Engineer: The target is a DUF4873 domain-containing protein from Streptomyces: MTTYDGPATAIVRDAEYPVTADLAITTDGGLQEWHGTITAESEEAAWAIFNDNDTKLRIDDHRSGNFIAGTFNADTAELRIQGSGPAPFGG

The starting nanobody, numbered sequentially, is: EVQLVESGGGVVQPGGSLRLSCAASGSDIIFDQMAWYRQAPGKQRELVALINIDRSASSADSVKGRFTISRVNAKDTVYLQMNSLRPEDTALYYCYMVRELNGRFLPYWGQGTLVTVSS

Co-folded model of the target and the binder:
């Protein structure tokens, strides 16, 4: 199971939010999918990430992937995300 | 099949209050995030408030202190208490539920209930 646990940047249209990511790649019917949790620095940042559908997660200067945030916990600023397209990690 | 049915909309004067209800049928909501969205004429649909399974809640800055989301899981119902209503709160209000299954999100939308705030 390929995972990524570490810093990342959530890119919401033109805005960037630092996050901590805890992600995994799973294989379903021969197709790879990626998903997991990102934690924003504040409820306000998490709201901004959740409330937009044009969101990308950047791992480093060369790796990013599109995602959808499906749920958001206001008390912890954690968002559950599902990747949309290739994973930005795992190679 | 999950269905969400909103009620409680109507016409009120500025400063008034309304309580919206969203009843779910076809499944329990105890494991689902619930939310209210609204869409005013000529505008995009916007998130108003959400509530998680642990009852942690968040709301848009424009309604903070005036709107409160709550859930009563035994009734499979979510509420939006709207106080100190303003004309800019006029919109069609939609109930929204998201269920997470195997890392994927299943969204469900109600049909909407109209709130009109005018003097």
């Amino acid at each position: 199971m390929t995972t990524y646990d570490g810093p990342a940047t959530a890119i919401v249209r033109d805005a960037e939010y630092p996050v901590t990511a805890d992600l995994a790649i799973t294989t379903d019917g021969g197709l790879q999918e990626w998903h997991g949790t990102i934690t924003a620095e504040s409820e306000e940042a998490a709201w901004a990430i959740f409330n937009d559908n044009d969101t990308k997660l950047r791992i480093d200067d060369h790796r990013s992937g599109n995602f959808i945030a499906g749920t958001f916990n206001a008390d912890t600023a954690e968002l559950r995300i599902q990747g949309s397209g290739p994973a930005p990690f795992g190679g | 099949e999950v269905q969400l049915v909103e009620s409680g909309g109507g016409v009120v004067q500025p400063g008034g209050s309304l309580r919206l209800s969203c009843a779910a049928s076809g499944s329990d909501i105890i494991f689902d995030q619930m939310a209210w969205y609204r869409q005013a004429p000529g505008k995009q649909r916007e998130l108003v408030a959400l509530i998680n399974i642990d009852r942690s809640a968040s709301s848009a800055d424009s309604v903070k202190g005036r709107f409160t989301i709550s859930r009563v899981n035994a009734k499979d119902t979510v509420y939006l208490q709207m106080n100190s209503l303003r004309p800019e709160d006029t919109a069609l209000y939609y109930c929204y539920m998201v269920r997470e299954l195997n890392g994927r999100f299943l969204p469900y939308w109600g049909q909407g209930t109209l709130v009109t705030v005018s003097s």

Analyst: All structures and binding changes here are computed predictions, not measurements.

Engineer: The first step changes the binder's glutamate 100 to aspartate, in CDR3. Glu100 forms a salt bridge with target Arg80. Does the variant hold on more tightly?

Analyst: Seemingly not; its predicted grip loosens, and its placement is uncertain. Aspartate keeps the charge but may be too short to reach Arg80. The starting design remains the running best.

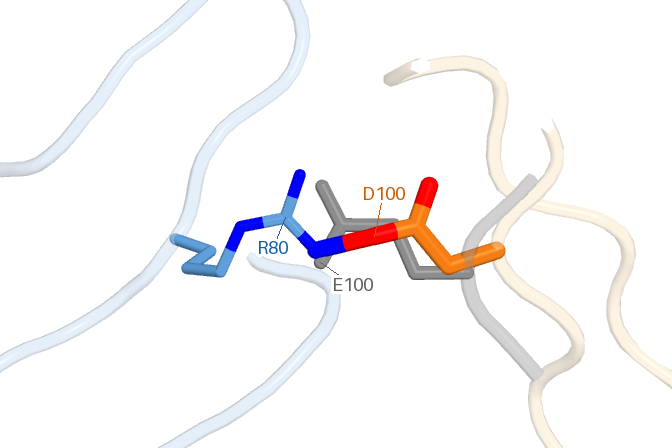
Glutamate 100 to aspartate near Arg80, with the old side chain gray, the new one orange and target residues blue. Throughout, dashed lines are the polar contacts of just the one model drawn; the text follows the consensus of the predictions, so the two can differ.

Engineer: Next come glutamine 33 to tyrosine in CDR1 and alanine 57 to histidine in CDR2. Gln33 rests against target Thr71 and hydrogen-bonds to Phe72's backbone; Ala57 grazes target Glu43 and Ala74. Stronger or weaker?

Analyst: Weaker, by prediction, with no reliable pose. Tyrosine may not reproduce the backbone bond, but either edit could be responsible.

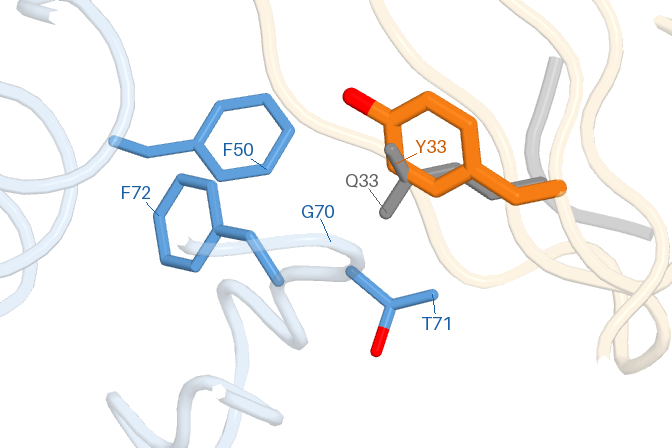
Glutamine 33 to tyrosine, with target Phe50, Gly70, Thr71 and Phe72.

Engineer: Now glutamine 33 to tyrosine comes with phenylalanine 105 to serine. Phe105, in CDR3, lies against target Gly70, Arg80, Ile81 and Gln82. Is binding unchanged?

Analyst: No, predicted binding falls sharply, and the pose is unresolved. Serine probably leaves that strand surface uncovered, though the tyrosine may contribute.

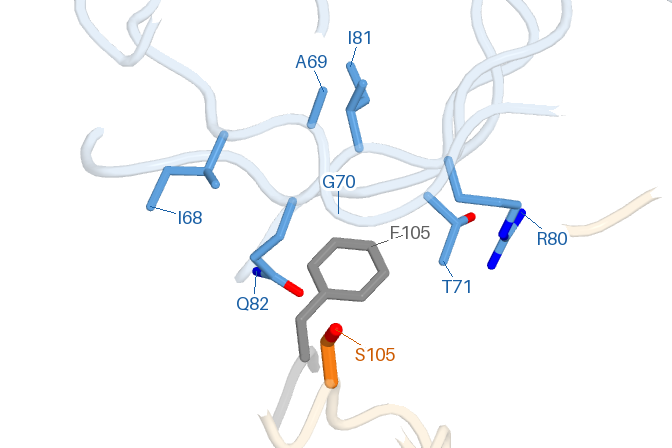
Phenylalanine 105 to serine, overlaid on the earlier design's pose, with target Gly70, Arg80, Ile81 and Gln82.

Engineer: Take serine 58 to proline, in CDR2. Ser58 hydrogen-bonds to target Glu43 and contacts Trp47, both helical. Should this bind worse than the running best?

Analyst: Yes, it is expected to. Proline touches target Trp47 and Ala74 but loses the hydrogen bond. Its ring may also strain the binder's backbone.

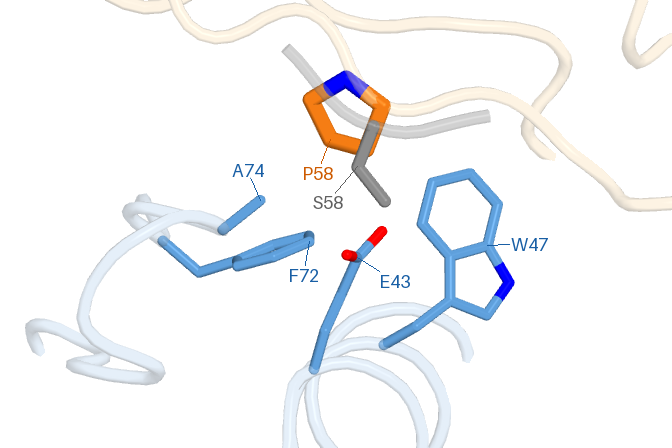
Serine 58 to proline, with target Glu43, Trp47, Phe72 and Ala74.

Engineer: Neighbouring Ser59 only brushes target Trp47. Is serine 59 to asparagine a gain or a loss?

Analyst: A predicted loss, without a dependable pose. So faint an original contact doesn't explain it.

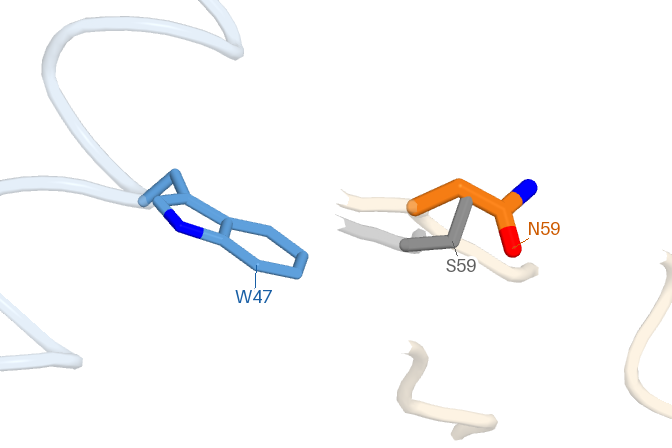
Serine 59 to asparagine beside target Trp47.

Engineer: Would serine 58 to threonine with phenylalanine 105 to proline disrupt binding? These touch the target's helix and strands, respectively.

Analyst: Yes, severely in the prediction, leaving the contacts unclear. Proline removes the aromatic ring and could bend CDR3, but threonine's share is unknown.

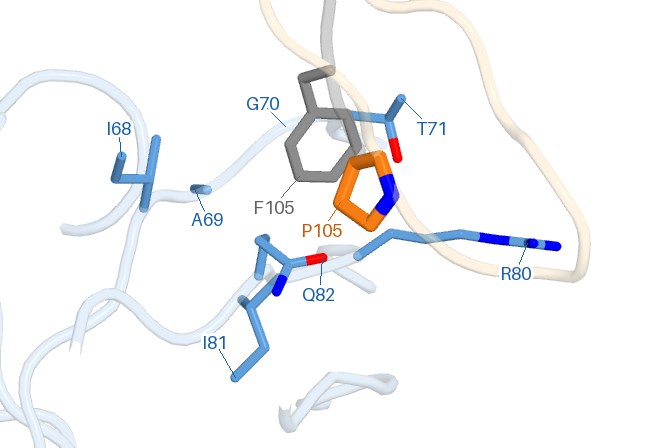
Phenylalanine 105 to proline, with target Gly70, Arg80, Ile81 and Gln82.

Engineer: The binder's Leu50, in CDR2, nestles against target Phe50 and Phe72. Does leucine 50 to phenylalanine tighten the hold?

Analyst: Seemingly not; the modelled grip loosens and no convincing pose emerges. The patch is hydrophobic, but another ring may crowd it.

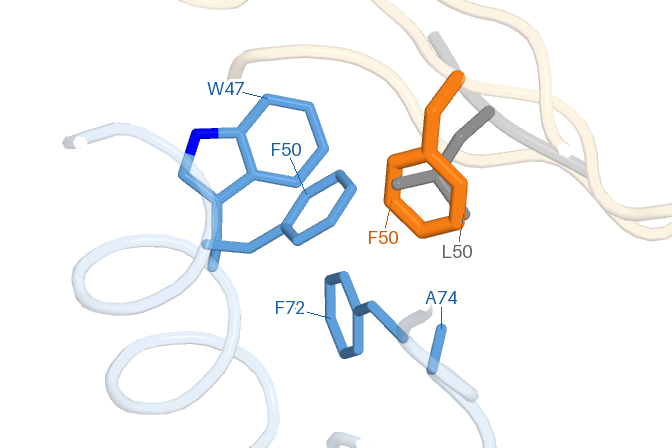
Leucine 50 to phenylalanine, with target Trp47, Phe50, Phe72 and Ala74.

Engineer: What about serine 58 to asparagine, at the contact with target Glu43 and Trp47: stronger or weaker?

Analyst: Predicted weaker, with uncertain placement. Asparagine can hydrogen-bond too, so its extra bulk beside Trp47 is a plausible problem.

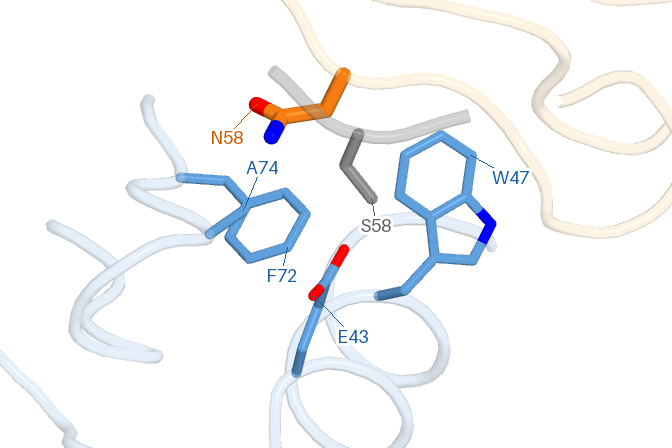
Serine 58 to asparagine, with target Glu43, Trp47, Phe72 and Ala74.

Engineer: Next are arginine 104 to isoleucine and phenylalanine 105 to isoleucine. Arg104 forms salt bridges with target Asp28 and Glu33, while Phe105 covers the strands. Do these leave binding unchanged?

Analyst: No, computed binding drops steeply, and the pose is unreliable. Isoleucine offers neither a positive charge nor a flat ring; the two losses can't be separated.

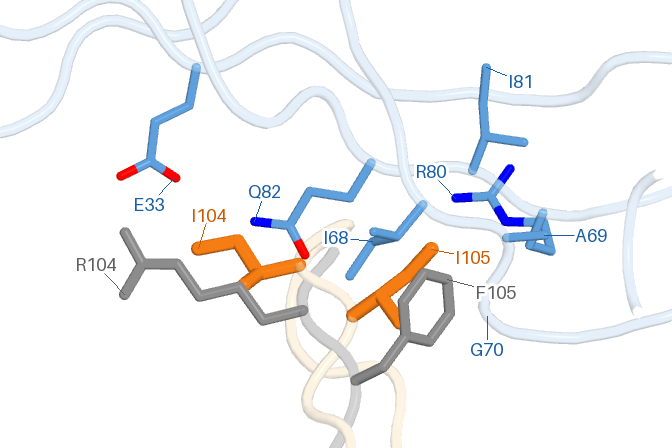
Arginine 104 and phenylalanine 105 to isoleucine, with target Glu33, Gly70, Arg80 and Gln82.

Engineer: Should phenylalanine 105 to leucine alone, over target Gly70 and its neighbours, bind worse than the running best?

Analyst: Yes, far worse by prediction, with no settled pose. Hydrophobicity alone seems insufficient. Gly70 has no side chain, probably leaving a flat surface that suits a ring.

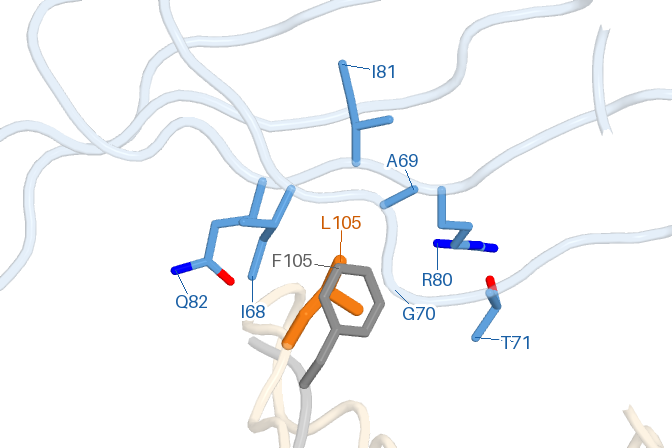
Phenylalanine 105 to leucine, with target Gly70, Arg80, Ile81 and Gln82.

Engineer: Is glutamate 100 to proline, at the salt bridge to target Arg80, a gain or a loss?

Analyst: A large predicted loss, and the contacts are uncertain. Proline removes the charge and constrains the loop. Together with aspartate, this suggests both charge and reach matter.

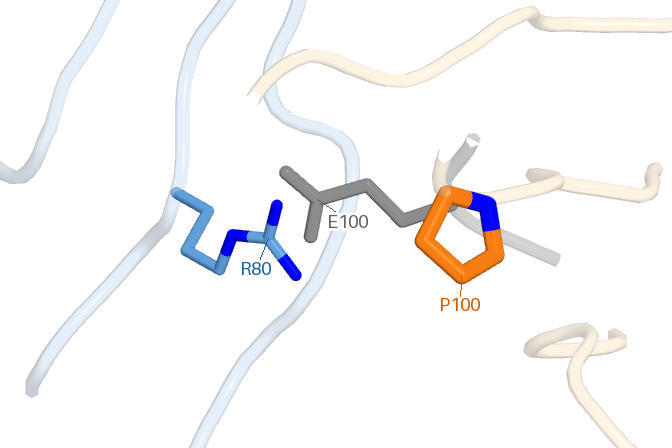
Glutamate 100 to proline near target Arg80.

Engineer: Asn52, in CDR2, hydrogen-bonds to the backbone of target Phe72. Would asparagine 52 to arginine disrupt binding?

Analyst: Yes, modelled binding suffers heavily, with no trustworthy pose. Arginine is probably too long for such a close approach to the backbone.

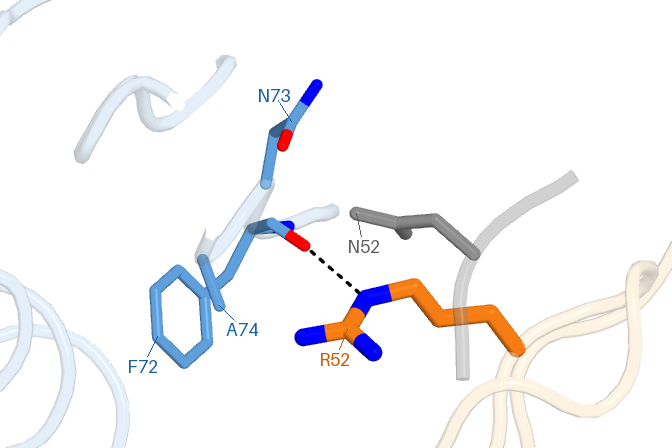
Asparagine 52 to arginine, with target Phe72, Asn73 and Ala74.

Engineer: Consider leucine 50 to methionine with serine 58 to histidine. The old residues meet target Phe50, Phe72, Trp47 and Glu43. Is the hold tighter?

Analyst: Seemingly not; the predicted grip is much looser and the placement doubtful. Histidine may crowd Trp47, or flexible methionine may fit less snugly.

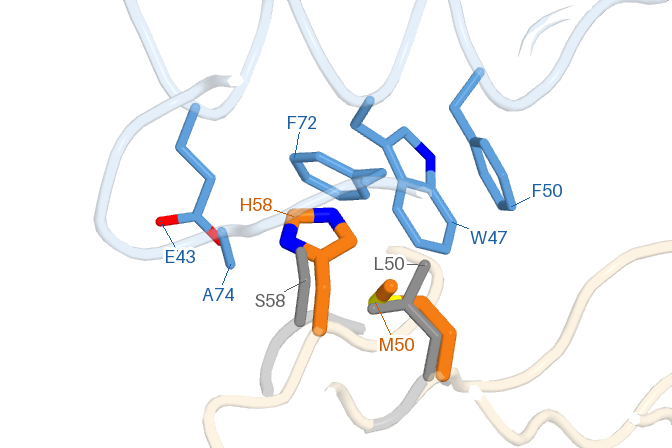
Serine 58 to histidine and leucine 50 to methionine, with target Glu43, Trp47, Phe50 and Phe72.

Engineer: Gly103, in CDR3, makes only glancing contact with target His35 and Gln82. Is glycine 103 to tyrosine stronger or weaker?

Analyst: Much stronger, by prediction, and it becomes the running best. Tyrosine settles against His35, and the binder's framework Leu47 picks up contact with target Asn51. The ring likely fills space that glycine leaves empty.

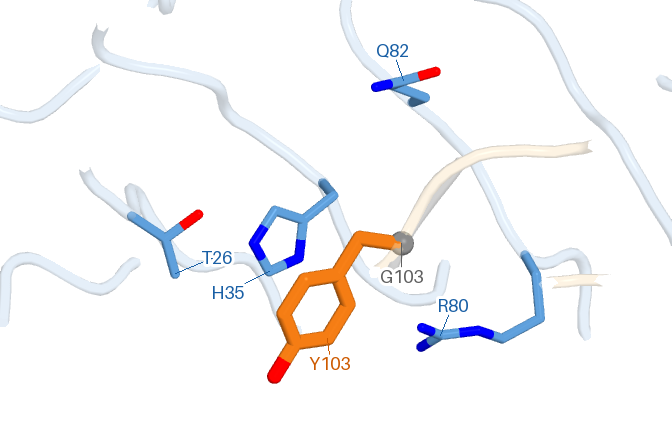
Glycine 103 to tyrosine, with target Thr26, His35, Arg80 and Gln82.

Engineer: With Tyr103 kept, next come asparagine 52 to serine and serine 58 to alanine. Asn52 bonds to target Phe72's backbone; Ser58 bonds to Glu43 and now contacts both Trp47 and Phe72. Is binding unchanged?

Analyst: No, predicted binding goes up, giving a new running best. Ser52 keeps the backbone bond. Ala58 loses the Glu43 bond but retains both aromatic contacts. The binder's Ser56 gains hydrogen bonds to target Asp75's side chain and the backbones of Ala74 and Asp75. Smaller residues may let CDR2 sit closer, though neither edit can be credited alone.

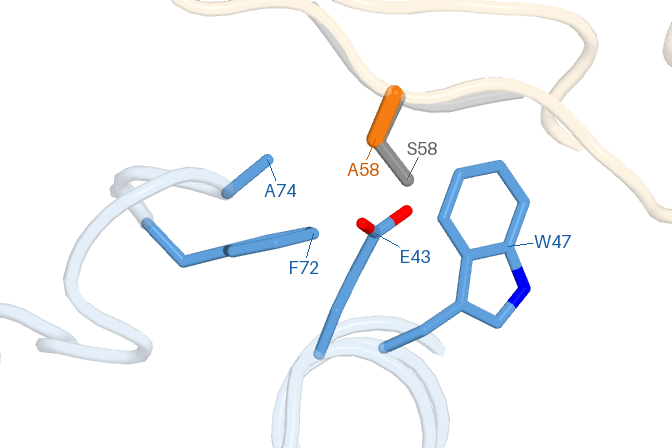
Serine 58 to alanine, with target Glu43, Trp47, Phe72 and Ala74.

Engineer: On that design, take aspartate 54 to glutamate and alanine 57 to threonine. Asp54 hydrogen-bonds to target Asn73, and Ala57 skims Ala74. Should this bind worse?

Analyst: No, it is predicted to bind about the same, so neither edit is kept. Glu54 retains the Asn73 bond, and Thr57 just grazes target Glu43 and Ala74. The binder's Ser56 trades its Asp75 bonds for packing against Ala74, perhaps an even exchange.

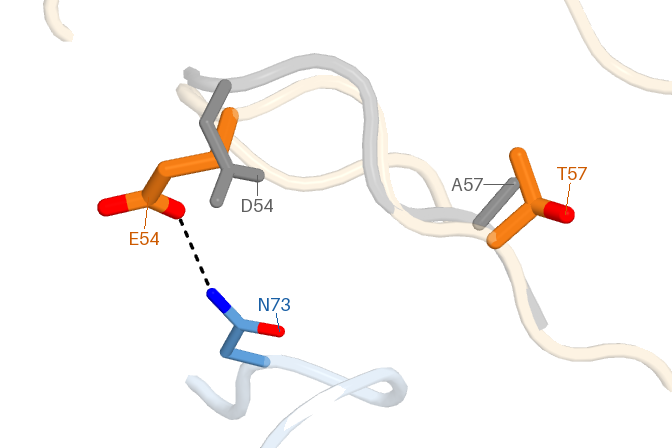
Aspartate 54 to glutamate and alanine 57 to threonine, with target Asn73.

Engineer: Arg55, in CDR2, has no lasting target contact. Is arginine 55 to glycine a gain or a loss?

Analyst: Neither; the prediction is a wash, and the running best stands. Glycine makes no steady contact either, which may explain the tolerance, although the binder's Ser56 loses its bond to target Asp75's side chain.

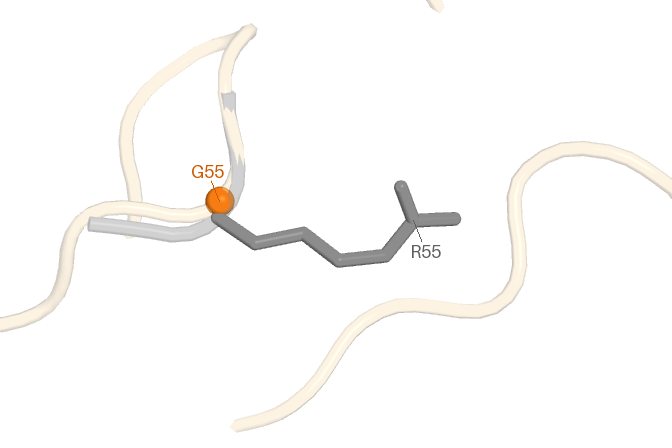
Arginine 55 to glycine, with no target residue close enough to draw.

Engineer: Which design is best overall?

Analyst: The one carrying glycine 103 to tyrosine, asparagine 52 to serine and serine 58 to alanine. It has a confidently modelled interface and is predicted to bind far better than the start: EVQLVESGGGVVQPGGSLRLSCAASGSDIIFDQMAWYRQAPGKQRELVALISIDRSAASADSVKGRFTISRVNAKDTVYLQMNSLRPEDTALYYCYMVRELNYRFLPYWGQGTLVTVSS

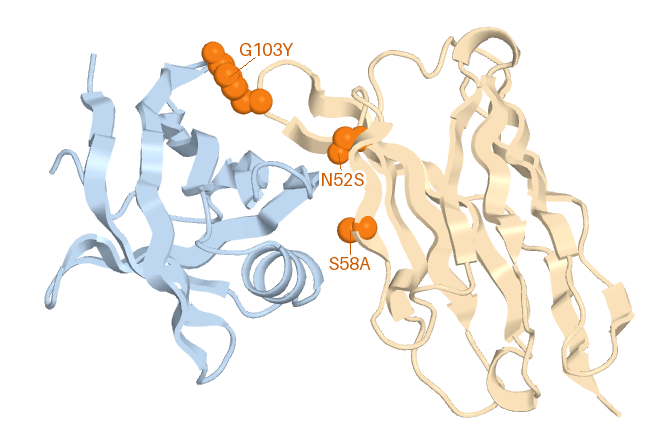
The final complex, with the target pale blue, the binder pale orange and the changed side chains as orange spheres.

Engineer: What does this target want from a binder?

Analyst: In CDR3, the predictions favor aromatic rings flanked by matching charges: Tyr103 against target His35, Phe105 over target Gly70 and Arg80 to Gln82, and Glu100 reaching target Arg80. Arg104 pairs with target Asp28 and Glu33, though it is never changed alone.

Against the target's Trp47, Phe50 and Phe72, they favor the modest hydrophobic side chains of binder Leu47, Leu50, Ala58 and Ala60. Along target Phe72 to Asp75, they favor hydrogen bonding from binder Gln33, Ser52, Asp54 and Ser56.

In the binder, they disfavor losing the ring at 105, shortening or removing the acid at 100, proline at 58, asparagine at 59, and extra bulk at 50, 52 or 58. Added size appears to pay where there is room, as at 103, while the close-fitting CDR2 positions seem best kept compact.